# Tuning an antibody against a carrier domain

The target is a carrier domain-containing protein from Arcobacteraceae. Its site centres on a helical face running from Ser34 to Glu46, joined by helical Val53, Val56 and Asn57 and loop residues Phe51, Pro52 and Tyr61.

Target sequence: MSEIIETINRILVEENAKPLKNENDLLIDSELDSFGYAILWIELNEEYKCFPVEYVNEIDYETYKLKDLIERIQNAS

The binder is an antibody Fv, with heavy (HC) and light (LC) chains each numbered sequentially. Residues without a chain label are the target's.

Starting design: VH: QVHLVQSGAEVKEPGSSVTVSCKASGGTFRKSAVSWVRQAPGQGLEWMGGIMLFFDTVTSAQRFQGRVTFTADESTTTVYMDLSSLRSDDTAVYYCARGRYGIDFGSRGGFIIPLASWGQGTLVTVSS VL: EIVMTQSPATLSLSSGERATLSCRASRSVGTNLAWYQQKPGQAPRLLIYDASKLATGFSARFAGSGSGTEFTLTISSLQSEDSAIYYCQQPPGTESSTFGQGTKVEIK

In silico complex, binder last:
């Protein structure tokens, strides 16, 4: 399993949210709250440098999947 | 715990400029956002603008665009509001206020920052 | 820009009564609505965020509700220390922010 998924799920668990298992899982299936999402984006941006405010502002949480998150990180490396 | 200390009261002439400073301590400076809110005597609260420090993004209320500048100095954990072309109706108490980032689900994505911590206020008086 | 309209302008009630404060947004803000309490000579304090979540340091006598354009702050049993001006706000962030004009709550 990728180190990226492990990093994402560590942050989710620290924020008392549900880890995501399948790449087609929606990010909202984690049950993060508003502040939890902000922590996720800030921490991922510090780690990977690919989550600027203009990207985060355009996320459609009804359709955003774990694989979209992983692909963003992979394409930045 | 977050603590905000503002610079002292000022008396200014019409047409001049003022700088109010806001020194933050506690929490992580870069991971927060600071707004400026003013209150004229006997009046309500008026949001002027602010800075999202993590993203270096500045937003200003439309009525102040062209007259207000917000800056930050991370090395001193201080934010600044500069207001130019002062007039008598700029007489007010100016507050800095700081909050954590939340996500805005109710409109087009992005961040929203409830103002959890407030400075003590700075009275700026513009003589008539 | 969003206009936040509060009513009533002044609410004068006896100690122990239930206070109901209204805030209306000119367009939908979802649940992105905060309430602040301000006492004379003091800075405002964050009271409610995300429409209904109580900030640290406030009694459960305070409750926020609503979504979209209509919001309510309720104080279930007024105490003398609740005498203040209450402001609603769409908090700042990616978009600009606006405060309502305030509701003064006073104890008769």
């Amino acid at each position: 399993m990728s180190e990226i998924i492990e990093t994402i799920n560590r942050i989710l668990v620290e924020e008392n949210a549900k880890p995501l298992k399948n790449e087609n899982d929606l990010l909202i299936d984690s049950e993060l709250d508003s502040f939890g999402y902000a922590i996720l984006w800030i921490e991922l941006n510090e780690e990977y440098k690919c989550f600027p405010v203009e990207y985060v502002n355009e996320i459609d949480y009804e359709t955003y999947k774990l694989k979209d998150l992983i692909e963003r990180i992979q394409n930045a490396s | 715990q977050v603590h905000l200390v503002q610079s002292g009261a000022e008396v200014k002439e019409p047409g001049s400029s003022v700088t109010v400073s806001c020194k933050a301590s506690g929490g992580t400076f870069r991971k927060s956002a600071v707004s400026w809110v003013r209150q004229a005597p006997g009046q309500g609260l008026e949001w002027m603008g602010g800075i999202m420090l993590f993203f270096d993004t500045v937003t200003s209320a439309q009525r102040f665009q062209g007259r207000v500048t917000f800056t930050a100095d991370e090395s001193t954990t201080t934010v600044y509001m500069d207001l130019s072309s002062l007039r008598s109706d700029d007489t007010a108490v100016y507050y800095c206020a700081r909050g954590r980032y939340g996500i805005d689900f109710g409109s087009r994505g992005g961040f929203i920052i409830p103002l959890a911590s407030w400075g003590q206020g700075t009275l700026v008086t513009v003589s008539s | 820009e969003i206009v936040m309209t509060q009513s009533p302008a002044t609410l004068s009630l006896s100690s122990g009564e239930r206070a109901t404060l209204s805030c209306r947004a000119s367009r939908s803000v979802g649940t992105n609505l905060a309430w602040y309490q301000q006492k004379p000579g003091q800075a405002p304090r964050l009271l409610i965020y995300d429409a209904s979540k109580l900030a640290t340091g406030f009694s459960a006598r305070f409750a926020g509700s609503g979504s979209g354009t209509e919001f309510t702050l309720t104080i279930s049993s007024l105490q003398s220390e609740d005498s203040a001006i209450y402001y609603c706000q769409q908090p700042p962030g990616t978009e600009s922010s606006t405060f309502g004009q305030g509701t003064k709550v006073e104890i008769k």

None of these antibodies has been made or assayed; every structure and outcome is computed.

## 1. HC Lys31 and Arg108

Q: HC Lys31 rests on Ile42 and forms a salt bridge with Glu46, while HC Arg108 grazes Asn57. What happens on mutating lysine 31 to arginine and arginine 108 to lysine?

A: The modelled interface holds level, so the starting design stays. HC Arg31 adds a salt bridge to Glu43, and HC Lys108 brushes Asn57 and Ile59. Both swaps preserve charge, which may be why little changes.

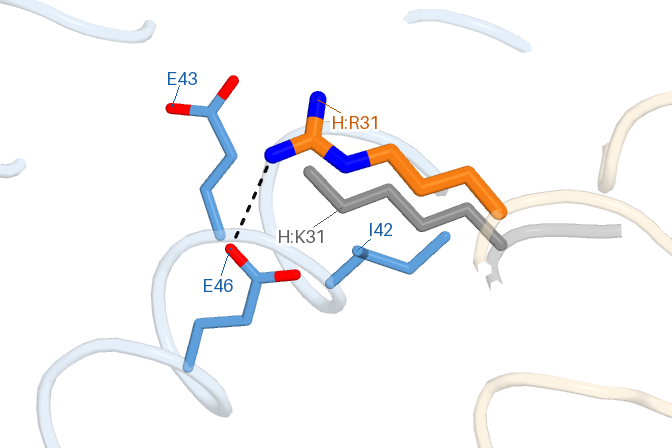
HC lysine 31 to arginine beside Ile42, Glu43 and Glu46, with the old side chain gray, the new one orange and target residues blue. Throughout, dashed lines are the polar contacts of just the one model drawn; the discussion ignores those that don't recur across predictions.

## 2. HC Gly110

Q: HC Gly110, in CDR-H3, lightly touches Val56 and Asn57. What does glycine 110 to leucine do?

A: The modelled interface deteriorates, and the mutation is dropped. No reliable pose emerges. The loop may need glycine's flexibility, or lack room for a side chain.

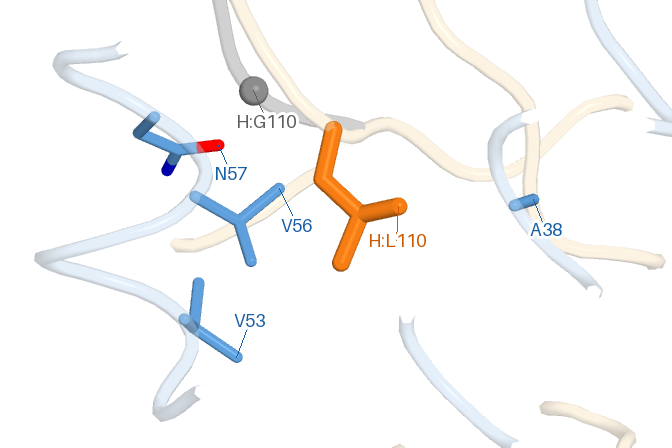
HC glycine 110 to leucine near Val53, Val56 and Asn57.

## 3. HC Phe55 and Pro114

Q: HC Phe55 lies against Pro52 and Val53, and HC Pro114 against Phe35. How do phenylalanine 55 to tyrosine and proline 114 to tryptophan fare?

A: The modelled interface improves greatly, making this the best design so far. HC Tyr55 keeps the packing and hydrogen-bonds to the Phe51 backbone, while HC Trp114 meets Phe35. LC Thr94 loses its hydrogen bond to Asn57. Either the added hydroxyl or the larger ring could explain the gain.

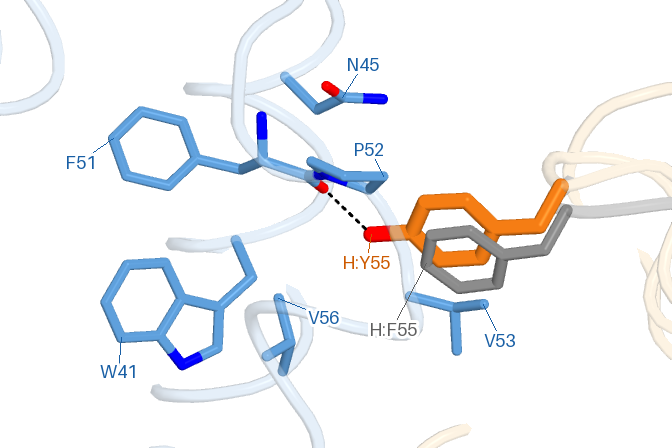
HC phenylalanine 55 to tyrosine near Phe51, Pro52 and Val53.

## 4. HC Ile103 and Phe111

Q: HC Ile103 hydrogen-bonds to Ser34 through its backbone and nestles among Tyr37, Ala38, Trp41 and Tyr61. HC Phe111 covers Ala38, Ile42, Val53 and Val56. What follows from isoleucine 103 to glutamate with phenylalanine 111 to tyrosine?

A: A steep deterioration of the modelled interface rules this variant out, and its pose is uncertain. Burying a charge among aromatic rings is probably costly, though the hydroxyl at HC 111 may also suit its nonpolar surroundings poorly.

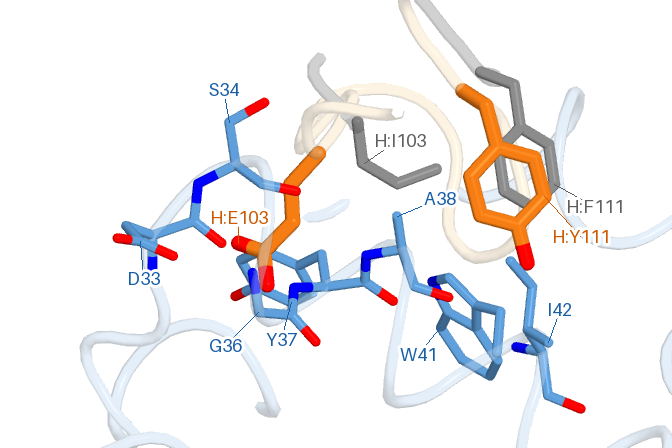
HC isoleucine 103 to glutamate and phenylalanine 111 to tyrosine, overlaid on the earlier pose near Tyr37, Ala38 and Trp41.

## 5. HC Arg108 and Trp114

Q: HC Arg108 now skims Glu58 and Ile59, and HC Trp114 sits on Phe35. What about arginine 108 to tyrosine plus tryptophan 114 to isoleucine?

A: The modelled interface is essentially unchanged, and neither mutation is kept. HC Tyr108 finds no lasting contact, while HC Ile114 still meets Phe35. That contact seems to accept different nonpolar shapes.

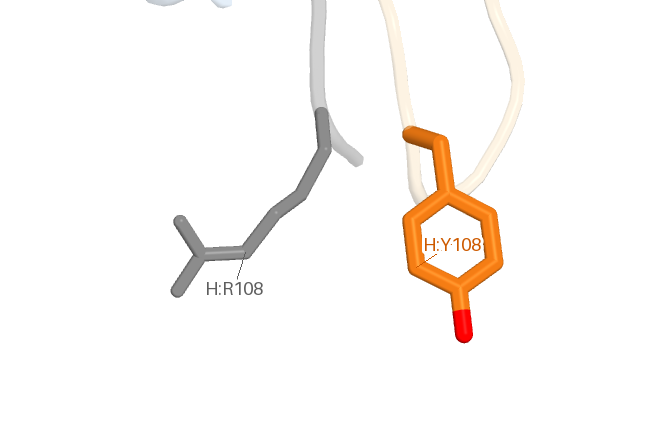
HC arginine 108 to tyrosine, with the old binder overlaid on the new pose and no target residue close enough to draw.

## 6. HC Tyr55 and Phe111

Q: HC Tyr55 bonds to the Phe51 backbone and touches Pro52 and Val53; HC Phe111 spans Ala38, Ile42, Val53 and Val56. What comes of tyrosine 55 to phenylalanine and phenylalanine 111 to leucine?

A: The modelled interface deteriorates sharply, so both are discarded. The antibody has no dependable placement. Since the starting design docks with HC Phe55, the smaller leucine may be underfilling its patch, but the effects are not separated.

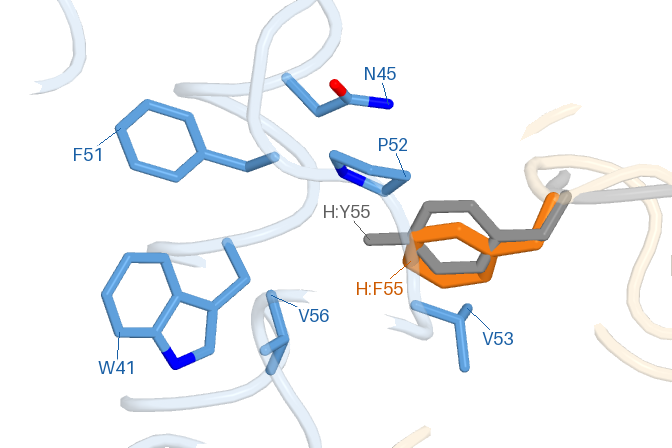
HC tyrosine 55 to phenylalanine near Phe51, Pro52 and Val53.

## 7. HC Phe105 and LC Glu95

Q: HC Phe105 contacts Asp33, Ser34, Tyr37 and Tyr61, whereas LC Glu95 has no steady partner. What results from HC phenylalanine 105 to leucine and LC glutamate 95 to aspartate?

A: Together they improve the modelled interface and are carried forward. HC Leu105 touches only Tyr37 and Tyr61, and LC Asp95 stays unengaged. Leucine may fit the tyrosines more comfortably, but the contacts alone do not explain the gain.

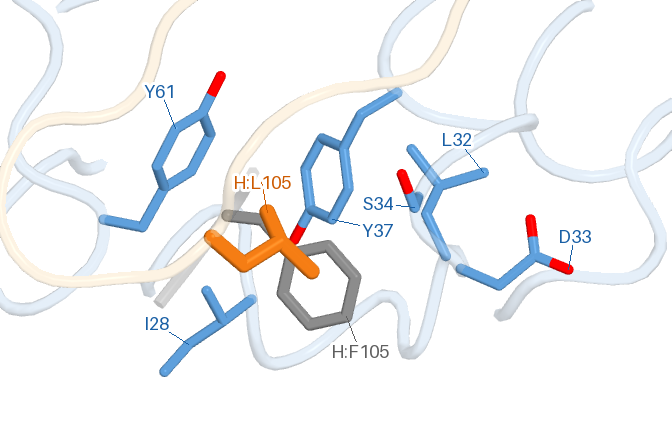
HC phenylalanine 105 to leucine near Asp33, Ser34, Tyr37 and Tyr61.

## 8. HC Phe54

Q: HC Phe54, in CDR-H2, leans on Ile42, Asn45 and Glu46. How does phenylalanine 54 to asparagine play out?

A: The modelled interface improves, and the mutation stays. HC Asn54 touches Ile42 and Glu46, while HC Tyr55 picks up Asn45 and loses its bond to Phe51. A small polar residue plausibly suits this partly polar edge better than a bulky ring.

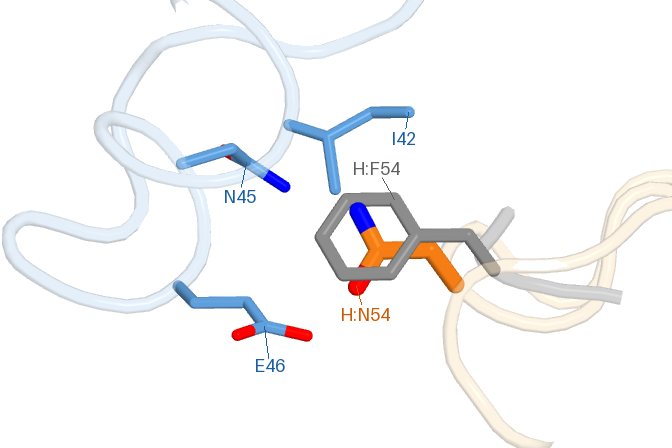
HC phenylalanine 54 to asparagine beside Ile42, Asn45 and Glu46.

## 9. HC Val58 and LC Thr94

Q: HC Val58 makes no stable contact. LC Thr94 touches Val53 and, in the best design so far, again hydrogen-bonds to Asn57. What do HC valine 58 to threonine and LC threonine 94 to phenylalanine change?

A: The modelled interface is about as good as before, and neither is adopted. HC Thr58 stays unengaged, LC Phe94 keeps only Val53, and HC Tyr55 leaves Asn45. The bond to Asn57 appears dispensable here.

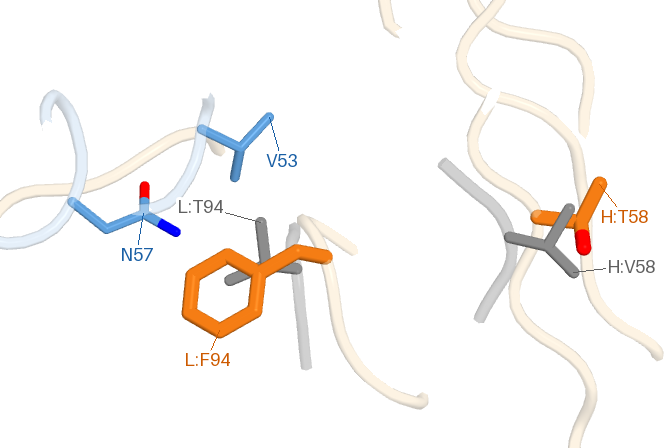
LC threonine 94 to phenylalanine and HC valine 58 to threonine, with Val53 and Asn57.

## 10. HC Tyr55 and Leu105

Q: HC Tyr55 lies along Asn45, Pro52 and Val53, and HC Leu105 against Tyr37 and Tyr61. What is the effect of tyrosine 55 to aspartate and leucine 105 to aspartate?

A: The modelled interface deteriorates severely, and the variant is set aside with no trustworthy pose. Short, charged side chains probably cannot replace nonpolar packing, especially on an already acidic target.

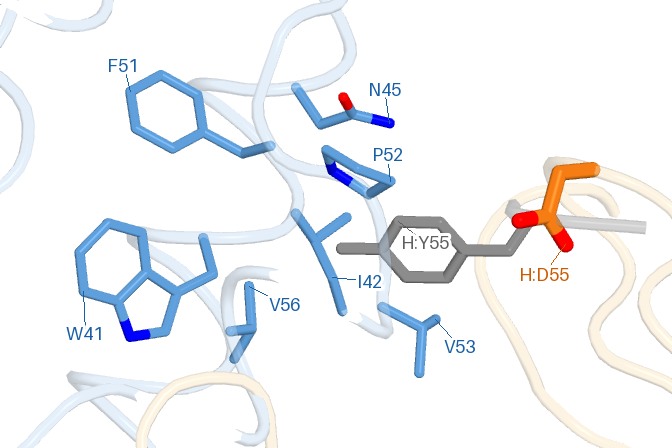
HC tyrosine 55 to aspartate, overlaid on the earlier pose near Asn45, Pro52 and Val53.

## 11. HC Thr57 and Arg108

Q: HC Thr57 just reaches Val53, and HC Arg108 brushes Asn57. Where do threonine 57 to leucine and arginine 108 to proline lead?

A: An improvement in the modelled interface makes this the best design so far. HC Leu57 packs against Val53, HC Pro108 has no persistent contact, and HC Tyr55 regains its bond to Phe51. Fuller cover of Val53, a stiffer CDR-H3, or both may be responsible.

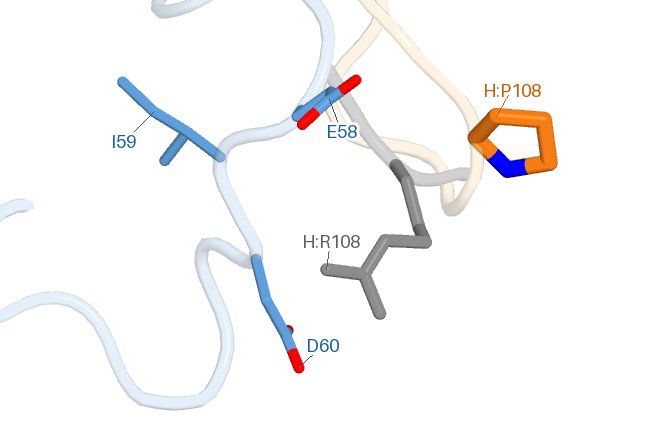
HC arginine 108 to proline near Glu58, Ile59 and Asp60.

## 12. HC Gly102

Q: HC Gly102 makes glancing contact with Ser34, Phe35 and Ala38. What happens with glycine 102 to asparagine?

A: The modelled interface deteriorates greatly, so glycine stays. HC Asn102 presses on Ser34. Further along, HC Ser107 hydrogen-bonds to Asp60, HC Pro108 meets Glu58, and HC Gly109 bonds backbone to backbone with Ile59. The added side chain probably pushes the loop into a poorer fit despite these new contacts.

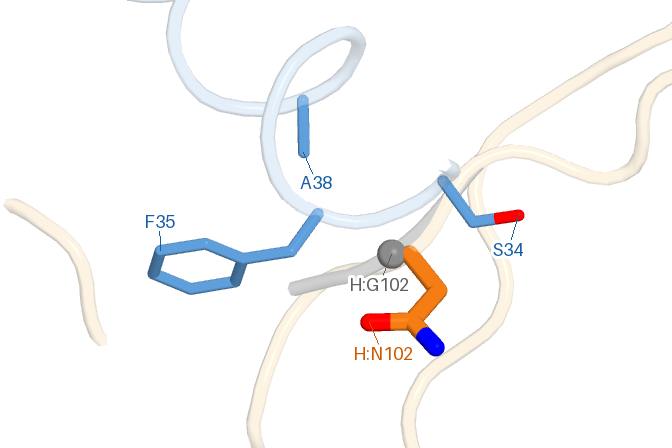
HC glycine 102 to asparagine beside Ser34, Phe35 and Ala38.

## 13. HC Tyr101 and LC Thr94

Q: HC Tyr101 rests on Ile42; LC Thr94 touches Val53 and bonds to Asn57. How do HC tyrosine 101 to tryptophan and LC threonine 94 to tyrosine perform?

A: The pair is not kept, as the modelled interface deteriorates. The new rings still meet Ile42 and Val53, but the Asn57 bond is gone. Variant 9 tolerates that loss, so extra bulk may be the likelier cause.

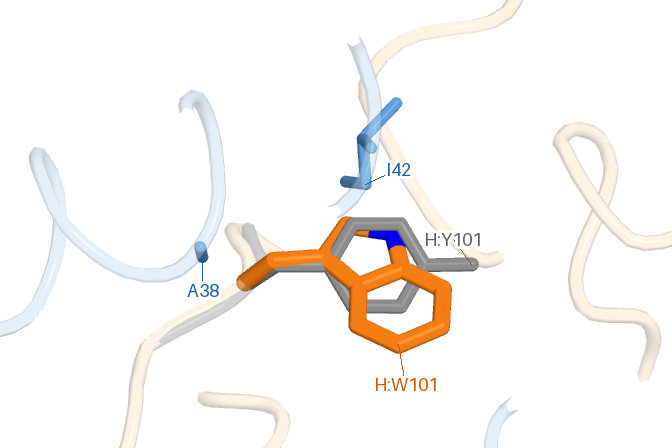
HC tyrosine 101 to tryptophan near Ala38 and Ile42.

## 14. HC Asn54 and Tyr55

Q: HC Asn54 now touches Ile42, and HC Tyr55 engages Phe51, Pro52 and Val53. What do asparagine 54 to lysine and tyrosine 55 to methionine bring?

A: They bring a large deterioration of the modelled interface and are dropped. The pose shifts, neither new residue holds a contact, and HC Lys31 leaves Ile42. Losing the ring may unseat CDR-H2, though the long lysine could contribute.

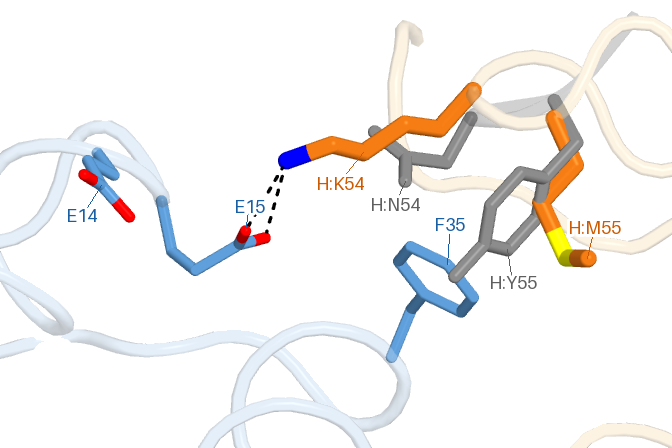
HC tyrosine 55 to methionine and asparagine 54 to lysine, with the old binder overlaid on the new pose near Glu14, Glu15 and Phe35.

## 15. HC Leu57

Q: HC Leu57 sits against Val53. What does leucine 57 to methionine do?

A: The modelled interface barely moves, and leucine remains. Methionine also covers Val53, suggesting that either nonpolar side chain serves.

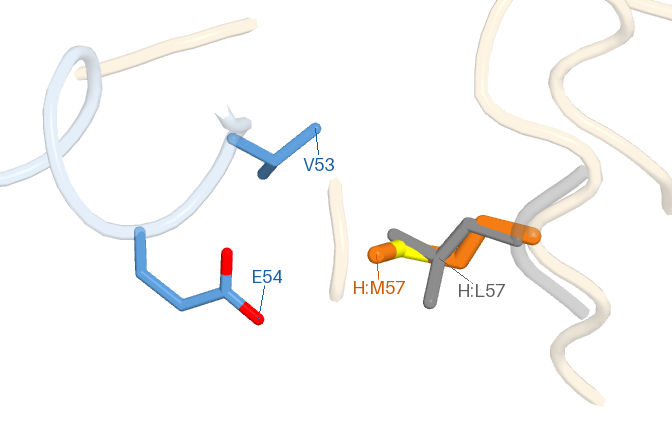
HC leucine 57 to methionine near Val53 and Glu54.

## What this target wants

The best design overall is variant 11, carrying HC Asn54, Tyr55, Leu57, Leu105, Pro108 and Trp114, plus LC Asp95. Its modelled interface is confidently placed and greatly improved over the start.

Final design: VH: QVHLVQSGAEVKEPGSSVTVSCKASGGTFRKSAVSWVRQAPGQGLEWMGGIMLNYDLVTSAQRFQGRVTFTADESTTTVYMDLSSLRSDDTAVYYCARGRYGIDLGSPGGFIIWLASWGQGTLVTVSS VL: EIVMTQSPATLSLSSGERATLSCRASRSVGTNLAWYQQKPGQAPRLLIYDASKLATGFSARFAGSGSGTEFTLTISSLQSEDSAIYYCQQPPGTDSSTFGQGTKVEIK

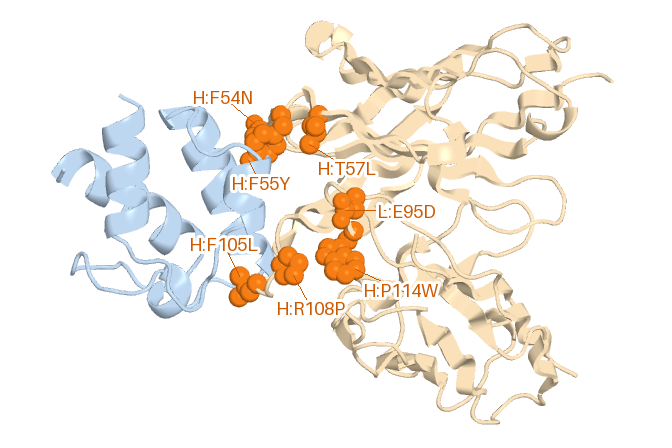
The final complex, with the target pale blue, the binder pale orange and side chains that differ from the start as orange spheres.

The predictions favor a nonpolar CDR-H3 core: HC Ile103 among Tyr37, Ala38, Trp41 and Tyr61, its backbone bonded to Ser34; HC Leu105 against the tyrosines; and HC Phe111 across Ala38, Ile42, Val53 and Val56. Phe35 takes a nonpolar partner at HC 114, alongside HC Arg100 and LC Tyr49. Ile42 is also covered by HC Tyr101 and HC Lys31, which now pairs with Glu43.

In CDR-H2, they favor a small polar residue at HC 54, tyrosine at HC 55 beside Phe51 and Pro52, and leucine or methionine at HC 57 over Val53.

They disfavor replacing the glycines at HC 102 and 110. On the evidence of paired mutations only, they also argue against acidic residues at HC 55, 103 or 105, losing the ring at HC 55, and altering HC Phe111.